# Side-chain swaps in a minibinder against MsrB

The site on peptide methionine sulfoxide reductase MsrB posed an awkward chemical problem. It consisted mostly of loops, with tryptophan, methionine and a run of prolines lying among charged side chains and exposed backbone. A binder had to cover the greasy parts without leaving polar groups buried and unpaired.

Target sequence: MLTRRFILFSGAACLAGGTGLLSLLSKTAWQAHAASGNFPFALDDDEWRKRLTAQQYAILRRHGTERPYSSALNNEKRRGIFVCAGCEKELFSSTTKYDSRTGWPSFWMPISKEAVGESRDTSYGMVRTEIHCAYCGGHLGHVFNDGPPPTGLRYCMNGDAMLFKPFDS

Starting 83-residue binder: MSKEEFLERLEKKFKSRGNPGGIIFVNEKHLELLSKVIEEYEKNPNSEEYKKLKEEFRRVMMEKWGKNGEAIVKFIEEELKKQ

The two are predicted to dock like this:
Amino acid sequence: MLTRRFILFSGAACLAGGTGLLSLLSKTAWQAHAASGNFPFALDDDEWRKRLTAQQYAILRRHGTERPYSSALNNEKRRGIFVCAGCEKELFSSTTKYDSRTGWPSFWMPISKEAVGESRDTSYGMVRTEIHCAYCGGHLGHVFNDGPPPTGLRYCMNGDAMLFKPFDS
Amino acid sequence: MSKEEFLERLEKKFKSRGNPGGIIFVNEKHLELLSKVIEEYEKNPNSEEYKKLKEEFRRVMMEKWGKNGEAIVKFIEEELKKQ
């Protein structure tokens, strides 16, 4: 079952794109926002709308993407921690942040293995790995294999999905 | 090469933003274990002690960072071999 479902896909992703549609799956906009939907921090949609600004909501709950170079966090260079704007779960340390020249805040690793979750995203005719907050399910961005050592990964995140907490402010 | 020189080289390659210890060096216990791994590698990279220390370091890194921790351990091992 999916609504647009969906929440997700378990992965289903299973297969092939095409596979079987999935059975049963569905035709609506996949509800990949909230991959699966079973997260420790859950609010009703009305509560999310009250808690978040319109831009934060559009990204975290509706899978929006900010324009490149639009978030102040793209140029954030202070030491500190980036947290989910929806639930304040810690997501990335400044020590893994680097300038990818893409116009979005980029990191080569999350702050812990529990910080983020992944789902498959087949939008725009390509397959990408979507990254969301593991605590509330809010959409953050995508991860790519073109990052720097030591992981080779680029976690390409929407700055407006996060808040920055500097160590020395 | 000294342990300190090796650690400095790793930090430069990690694109860290000048935080001593980087992400893997933020935890003092991880740094101590890595130091033992480096020292034992320099004594004898085929020793059972090195193999045990490396596996312990791998376990700790995987506990904290999952597959990214394993990627870091592999990267460090390859850097050790370049000495």
């Amino acid at each position: 079952m999916l609504t647009r479902r969906f929440i997700l896909f378990s992965g289903a992703a299973c297969l092939a794109g095409g596979t079987g549609l999935l059975s049963l799956l569905s035709k609506t906009a996949w509800q990949a926002h909230a991959a699966s939907g079973n997260f420790p921090f859950a609010l009703d949609d009305d509560e999310w709308r009250k808690r978040l600004t319109a831009q934060q909501y559009a990204i975290l709950r509706r899978h929006g993407t900010e324009r490149p170079y639009s978030s102040a966090l793209n140029n954030e260079k202070r030491r500190g921690i980036f947290v989910c704007a929806g639930c304040e779960k810690e997501l990335f340390s400044s020590t893994t942040k680097y300038d990818s020249r893409t116009g979005w805040p980029s990191f080569w690793m999350p702050i812990s293995k529990e910080a983020v979750g992944e789902s498959r995203d087949t939008s725009y005719g390509m397959v990408r790995t979507e990254i969301h907050c593991a605590y509330c399910g809010g959409h953050l961005g995508h991860v790519f294999n073109d990052g720097p050592p030591p992981t080779g990964l680029r976690y390409c995140m929407n700055g407006d999905a996060m808040l920055f907490k500097p160590f020395d402010s | 090469m000294s342990k300190e020189e090796f650690l400095e080289r790793l930090e430069k390659k990690f694109k860290s933003r000048g935080n001593p210890g980087g992400i893997i060096f933020v935890n003092e216990k991880h740094l101590e274990l890595l130091s033992k791994v480096i020292e034992e590698y320099e004594k004898n990279p085929n020793s059972e002690e090195y193999k045990k220390l490396k596996e312990e370091f791998r376990r700790v890194m995987m506990e904290k960072w999952g597959k990214n921790g394993e990627a870091i351990v592999k990267f460090i091992e390859e850097e050790l071999k370049k000495q």

All structures and binding effects described here were predicted by computation, and none was measured.

At the start, binder residues Ile23, Trp65, Asn68 and Ile72 surrounded target Met109, while the binder's Phe14, Ile72 and Phe75 met target Pro150. Each variant was built on the current lead, initially this design, and compared with it. Residues below belong to the binder unless assigned to the target.

1. N19M/W65N yielded a binder predicted to grip the target far less firmly. Asn19 had only grazed target Thr95, but Trp65, in helix 3, had covered target Met109 and hydrogen-bonded to the backbone of target Ile111. No reliable binding pose emerged. Losing the indole seemed the likelier cause, although the swaps were not separated.

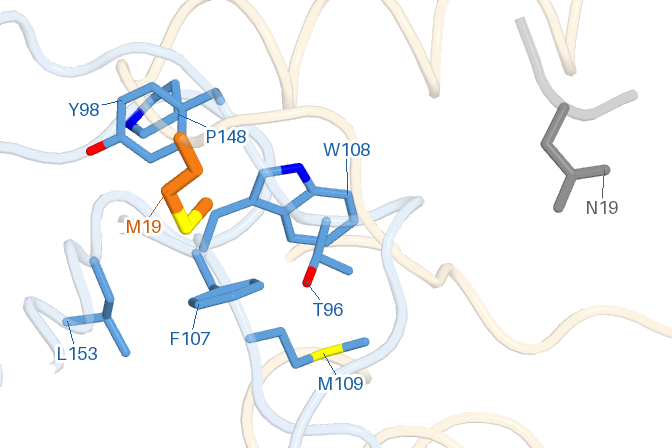
N19M laid onto the earlier pose near target Tyr98, Trp108 and Met109, with the old side chain gray, the new one orange and target residues blue. In every panel, a dashed line is a polar contact in that particular model; the text goes by what most predictions agree on, which may be fewer bonds.

2. E63M was classed as affinity-reducing in the prediction. Glu63, in helix 3, had bonded to target Lys113 through its backbone, which methionine could also have done, yet the pose became uncertain. Perhaps the negative charge near that lysine had helped.

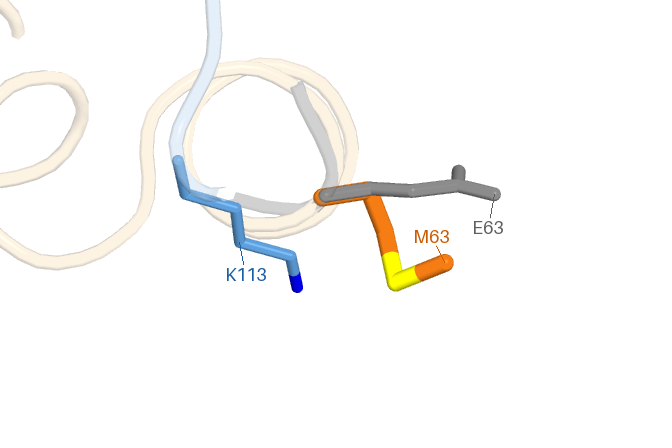
E63M beside target Lys113.

3. In the modelling, I24E/N68H appeared to boost binding, and it became the current lead. Loop residue Ile24 had lacked a steady partner, whereas Glu24 formed a salt bridge with target Arg79. In helix 4, His68 preserved the asparagine's contacts with target Met109 and Thr151 and its hydrogen bond to target Tyr155, while adding packing against target Pro110 and Tyr155, as suits a polar ring. Phe25 also reached target Met109. Either swap could have supplied the gain.

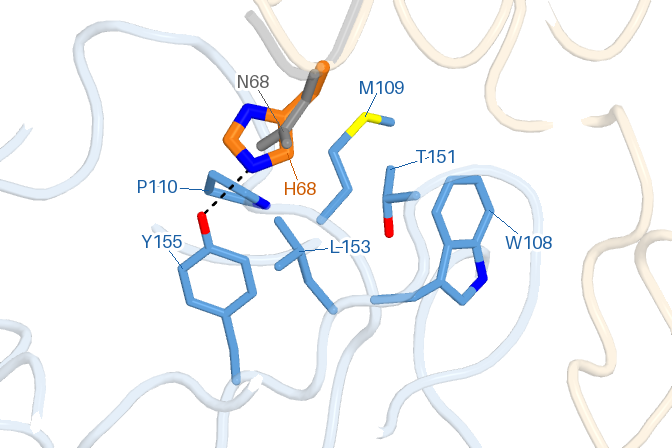
N68H among target Met109, Pro110, Thr151 and Tyr155.

4. F25N/F75L gave a binder expected to hold far less tightly than the current lead. Loop residue Phe25 had rested on target Trp108 and Met109, and Phe75, in helix 4, on target Pro149 and Pro150. With both rings gone, the binder could not be placed reliably. A small amide at 25 was probably a poor match for such nonpolar partners.

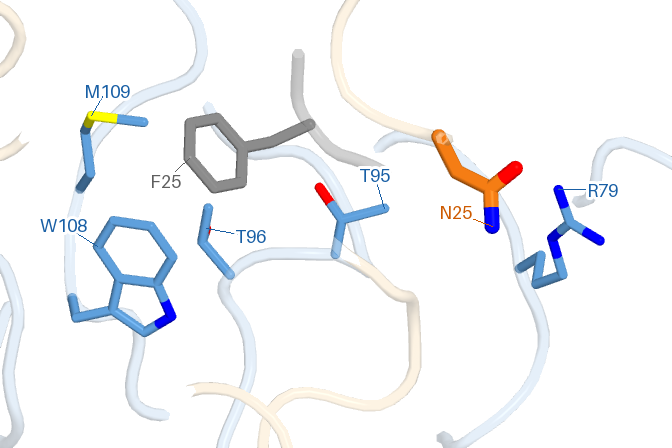
F25N laid onto the earlier pose near target Arg79, Trp108 and Met109.

5. F25L/I72F came out as strongly affinity-reducing in the computation, with no dependable pose. Phe25 and helix 4 residue Ile72 had both touched target Trp108 and Met109, and Ile72 also reached target Pro150. Both replacements were hydrophobic, which suggested that shape mattered here as well as greasiness.

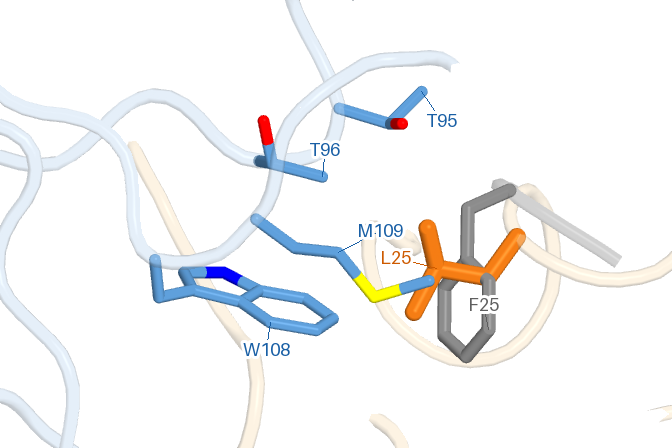
F25L near target Thr95, Trp108 and Met109.

6. By prediction, N19V/H68Q/F75M appeared to compromise binding severely. Asn19 had hydrogen-bonded to the backbone of target Thr95, which a valine side chain cannot do. The other swaps removed the rings lying against target Tyr155 and the target's Pro149 and Pro150. No trustworthy complex remained to show which loss counted most.

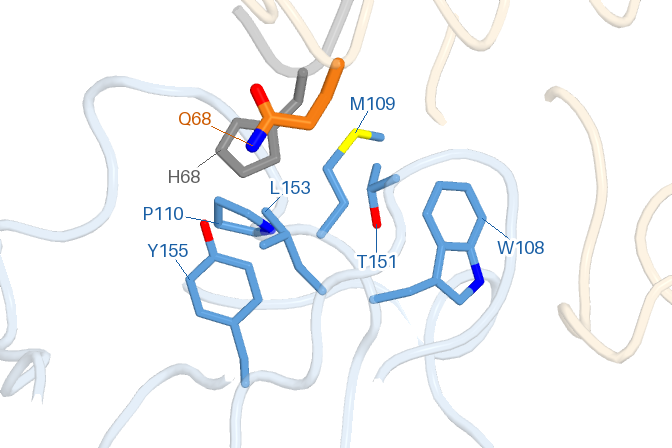
H68Q among target Met109, Pro110 and Tyr155.

7. E24V/K64R produced a binder with a weaker predicted grip. Val24 traded the salt bridge to target Arg79 for contact with target Trp108. Arg64, in helix 3, only skimmed the surface where Lys64 had made a backbone-to-backbone hydrogen bond with target Lys113. The binder shifted, bringing Asn19 against target Lys97 but taking Phe25 off target Trp108 and Met109. The lost polar links may have held it in register.

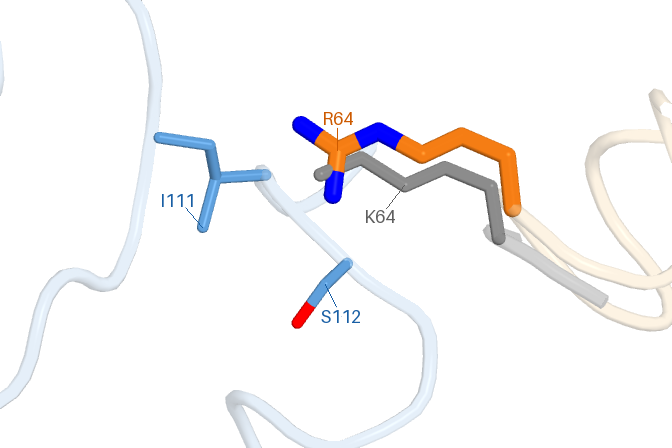
K64R beside target Ile111 and Ser112.

8. N19K/G21E was computed to be strongly affinity-reducing. Asn19 had bonded to the backbone of target Thr95, and Gly21 had brushed the same residue, but neither replacement found a lasting partner. The missing bond, or the loss of glycine's flexibility, could have unsettled this loop.

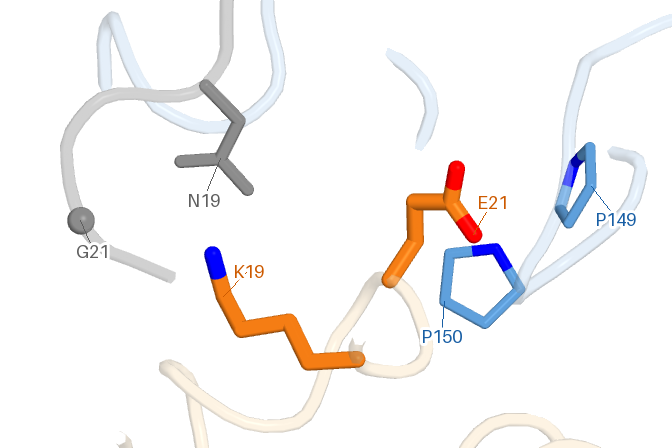
N19K/G21E with target Pro149 and Pro150, the old binder laid onto the new pose.

9. In the calculation, H68V/F75W appeared to weaken binding greatly, leaving no credible pose. Valine could not reproduce the hydrogen bond from His68 to target Tyr155, and tryptophan may have been too bulky where Phe75 had met target Pro149 and Pro150. Either could have been responsible.

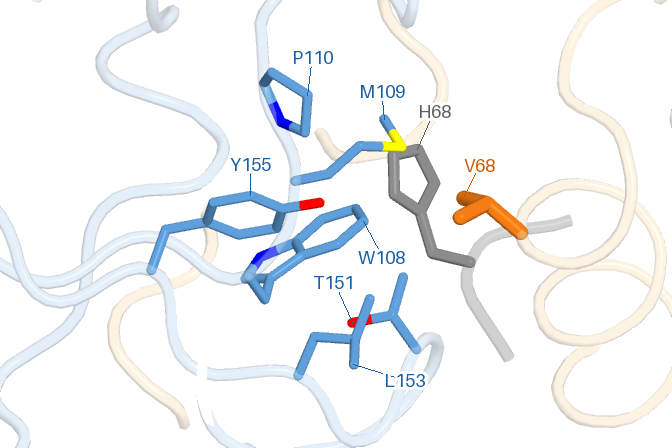
H68V among target Met109, Thr151 and Tyr155.

10. R17P/N19K/P20E yielded a binder modelled as gripping less firmly. Arg17 had lain against target Pro148, whereas Pro17 merely grazed target Lys97. Lys19 lost the bond to target Thr95, and position 20 exchanged faint contacts with target Ser94 and Lys97 for one with target Arg79. Trp65 also lost its bond to target Ile111, suggesting that the disturbance spread beyond the loop.

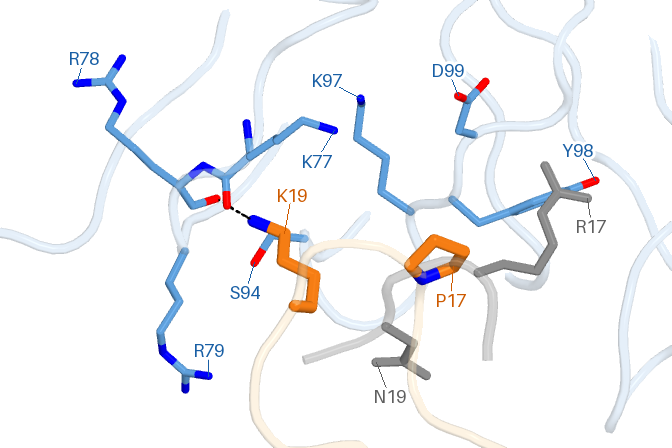
R17P/N19K near target Arg79, Lys97 and Tyr98, the old binder laid onto the new pose.

11. W65F/I72H fell into the strongly affinity-reducing class of predictions, and its pose was unresolved. Phenylalanine lacked the indole NH that Trp65 had offered to the backbone of target Ile111. Histidine brought polarity where Ile72 had nestled against target Trp108, Met109 and Pro150. Both changes were plausible liabilities.

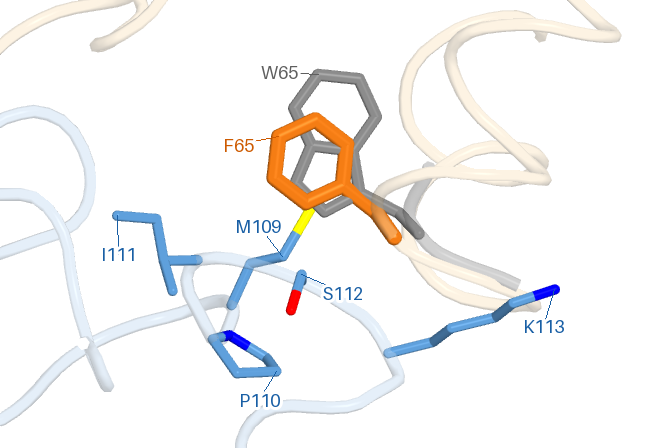
W65F beside target Met109, Ile111 and Ser112.

12. As modelled, P20E/E28D appeared to strengthen binding, and both swaps joined the current lead. Glu20 only brushed target Arg79, much as Pro20 had brushed target Ser94 and Lys97, and position 28, in helix 2, made no steady contact before or after. The contacts did not explain the gain. Attraction to this basic patch was possible, though Glu20 had not rescued variant 10.

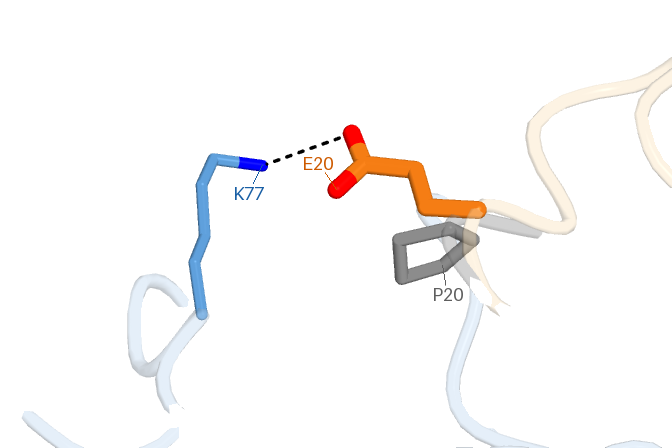
P20E near target Lys77, the old binder laid onto the new pose.

13. E20L/N27H/G66D gave a binder predicted to hold on far less firmly, with no settled pose. These loop positions had made little contact: Glu20 grazed target Arg79, Gly66 grazed target Lys113, and Asn27 had no regular partner. Lost contacts hardly explained so large a drop, and altered charge or loop geometry remained guesses.

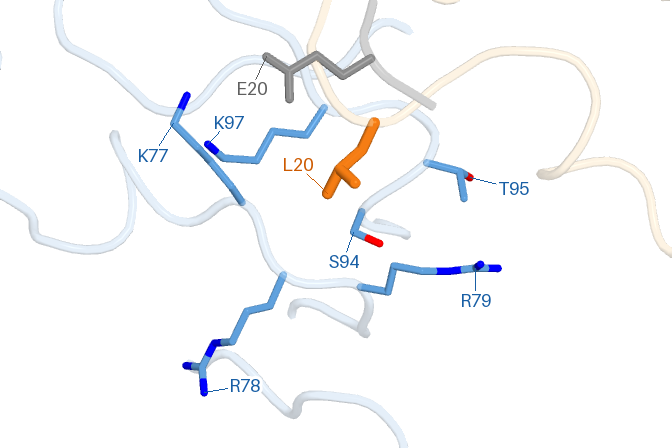
E20L near target Lys77, Arg79 and Lys97.

14. N19S/F25V/L31H was classed by prediction as sharply affinity-reducing, and the binder found no convincing placement. Asn19 had by then been leaning on target Trp108, and Phe25 on target Trp108 and Met109, so shorter side chains may have uncovered that patch. Leu31, in helix 2, had no steady target contact, but replacing it could have disturbed the binder's fold.

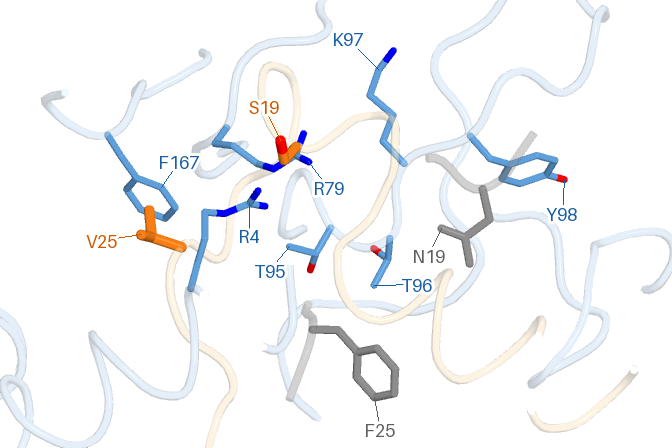
N19S/F25V laid onto the earlier pose near target Arg79, Thr95 and Tyr98.

15. According to the model, S16P appeared to impair binding. Loop residue Ser16 had made no lasting contact, whereas Pro16 settled against target Tyr98 and Pro148. Asn19 gained bonds to the backbone of target Thr95 and Lys97, and His68 gained contact with target Thr151. These additions did not explain the loss, which might have reflected backbone strain from proline.

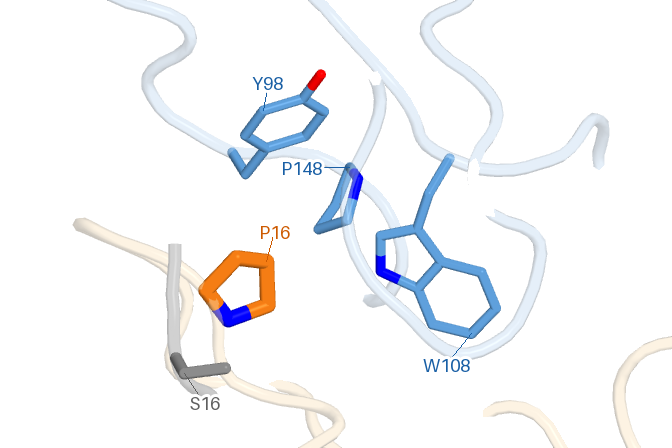
S16P near target Tyr98, Trp108 and Pro148, the old binder laid onto the new pose.

16. F75V yielded a binder expected to grip more firmly, and it became the current lead. Phe75 had covered target Pro149 and Pro150, while Val75 scarcely reached the latter. Asn19 gained contact with target Pro148 and a bond to the backbone of target Pro149. Meanwhile Glu63 lost its bond to target Lys113, and His68 its packing against target Pro110 and Tyr155. A ring at 75 was evidently dispensable, and the smaller residue may have let the interface resettle.

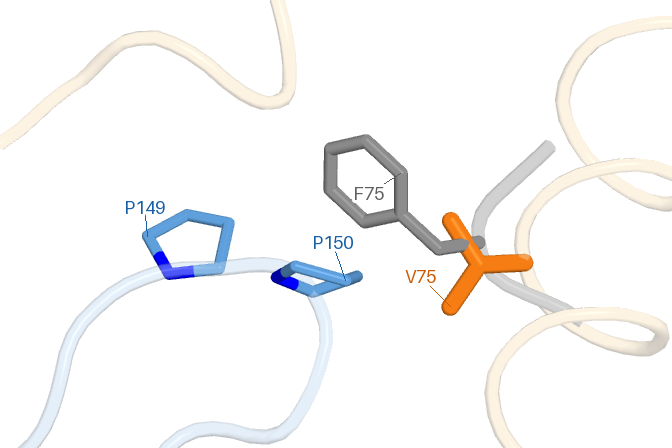
F75V beside target Pro149 and Pro150.

17. I23L/V26L/V75Y was computed to be affinity-enhancing, and all three swaps were kept. Tyr75 restored packing against target Pro149 and Pro150, His68 regained target Pro110, and Arg17 left target Pro148. Aromatic faces suit proline rings, but valine had beaten phenylalanine here, so aromaticity alone was an insufficient explanation. Loop positions 23 and 26 had no steady target contact before or after, yet could have helped through internal packing.

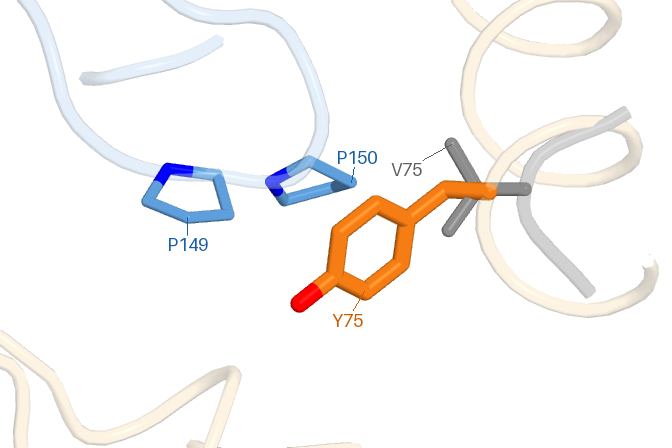
V75Y beside target Pro149 and Pro150.

Variant 17 was the best design overall, carrying P20E/I23L/I24E/V26L/E28D/N68H/F75Y. It was predicted to bind far better than the start, and its interface was modelled with confidence.

Final sequence: MSKEEFLERLEKKFKSRGNEGGLEFLNDKHLELLSKVIEEYEKNPNSEEYKKLKEEFRRVMMEKWGKHGEAIVKYIEEELKKQ

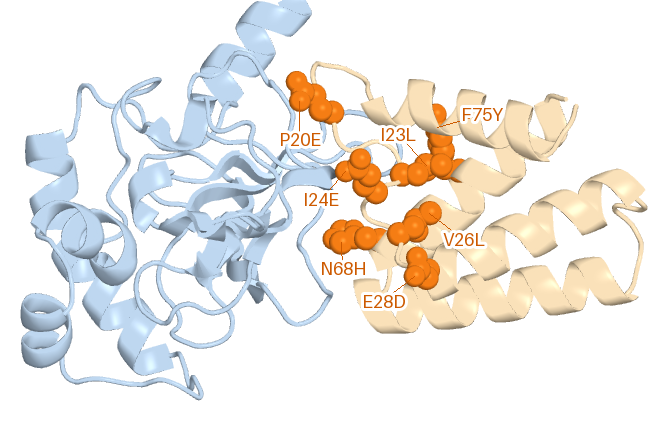
The whole final complex, with the target pale blue, the binder pale orange and side chains that differ from the start as orange spheres.

The predictions favored a binder that covered target Trp108, Met109 and Pro150 with well-fitted hydrophobic side chains: aromatics at 14, 25 and 65, and isoleucine at 72. Trp65 and His68 combined packing with hydrogen bonds, to the target's Ile111 backbone and Tyr155 respectively. Around them, the favored design paired Glu24 with target Arg79, bonded Asn19 to the backbone of target Thr95 and Lys97, and tied Arg17 to the backbone of target Asp99 and Asp146. Lys64 met target Lys113 backbone to backbone. Position 75 was more permissive, accepting valine or, alongside two leucine swaps, tyrosine.

The predictions disfavored proline at 16 and methionine at 63, each tested alone. Every variant that replaced Asn19, Phe25, Trp65, His68 or Ile72 also fared worse, always in company with other swaps, so the case for preserving those residues was stronger for the group than for any one of them.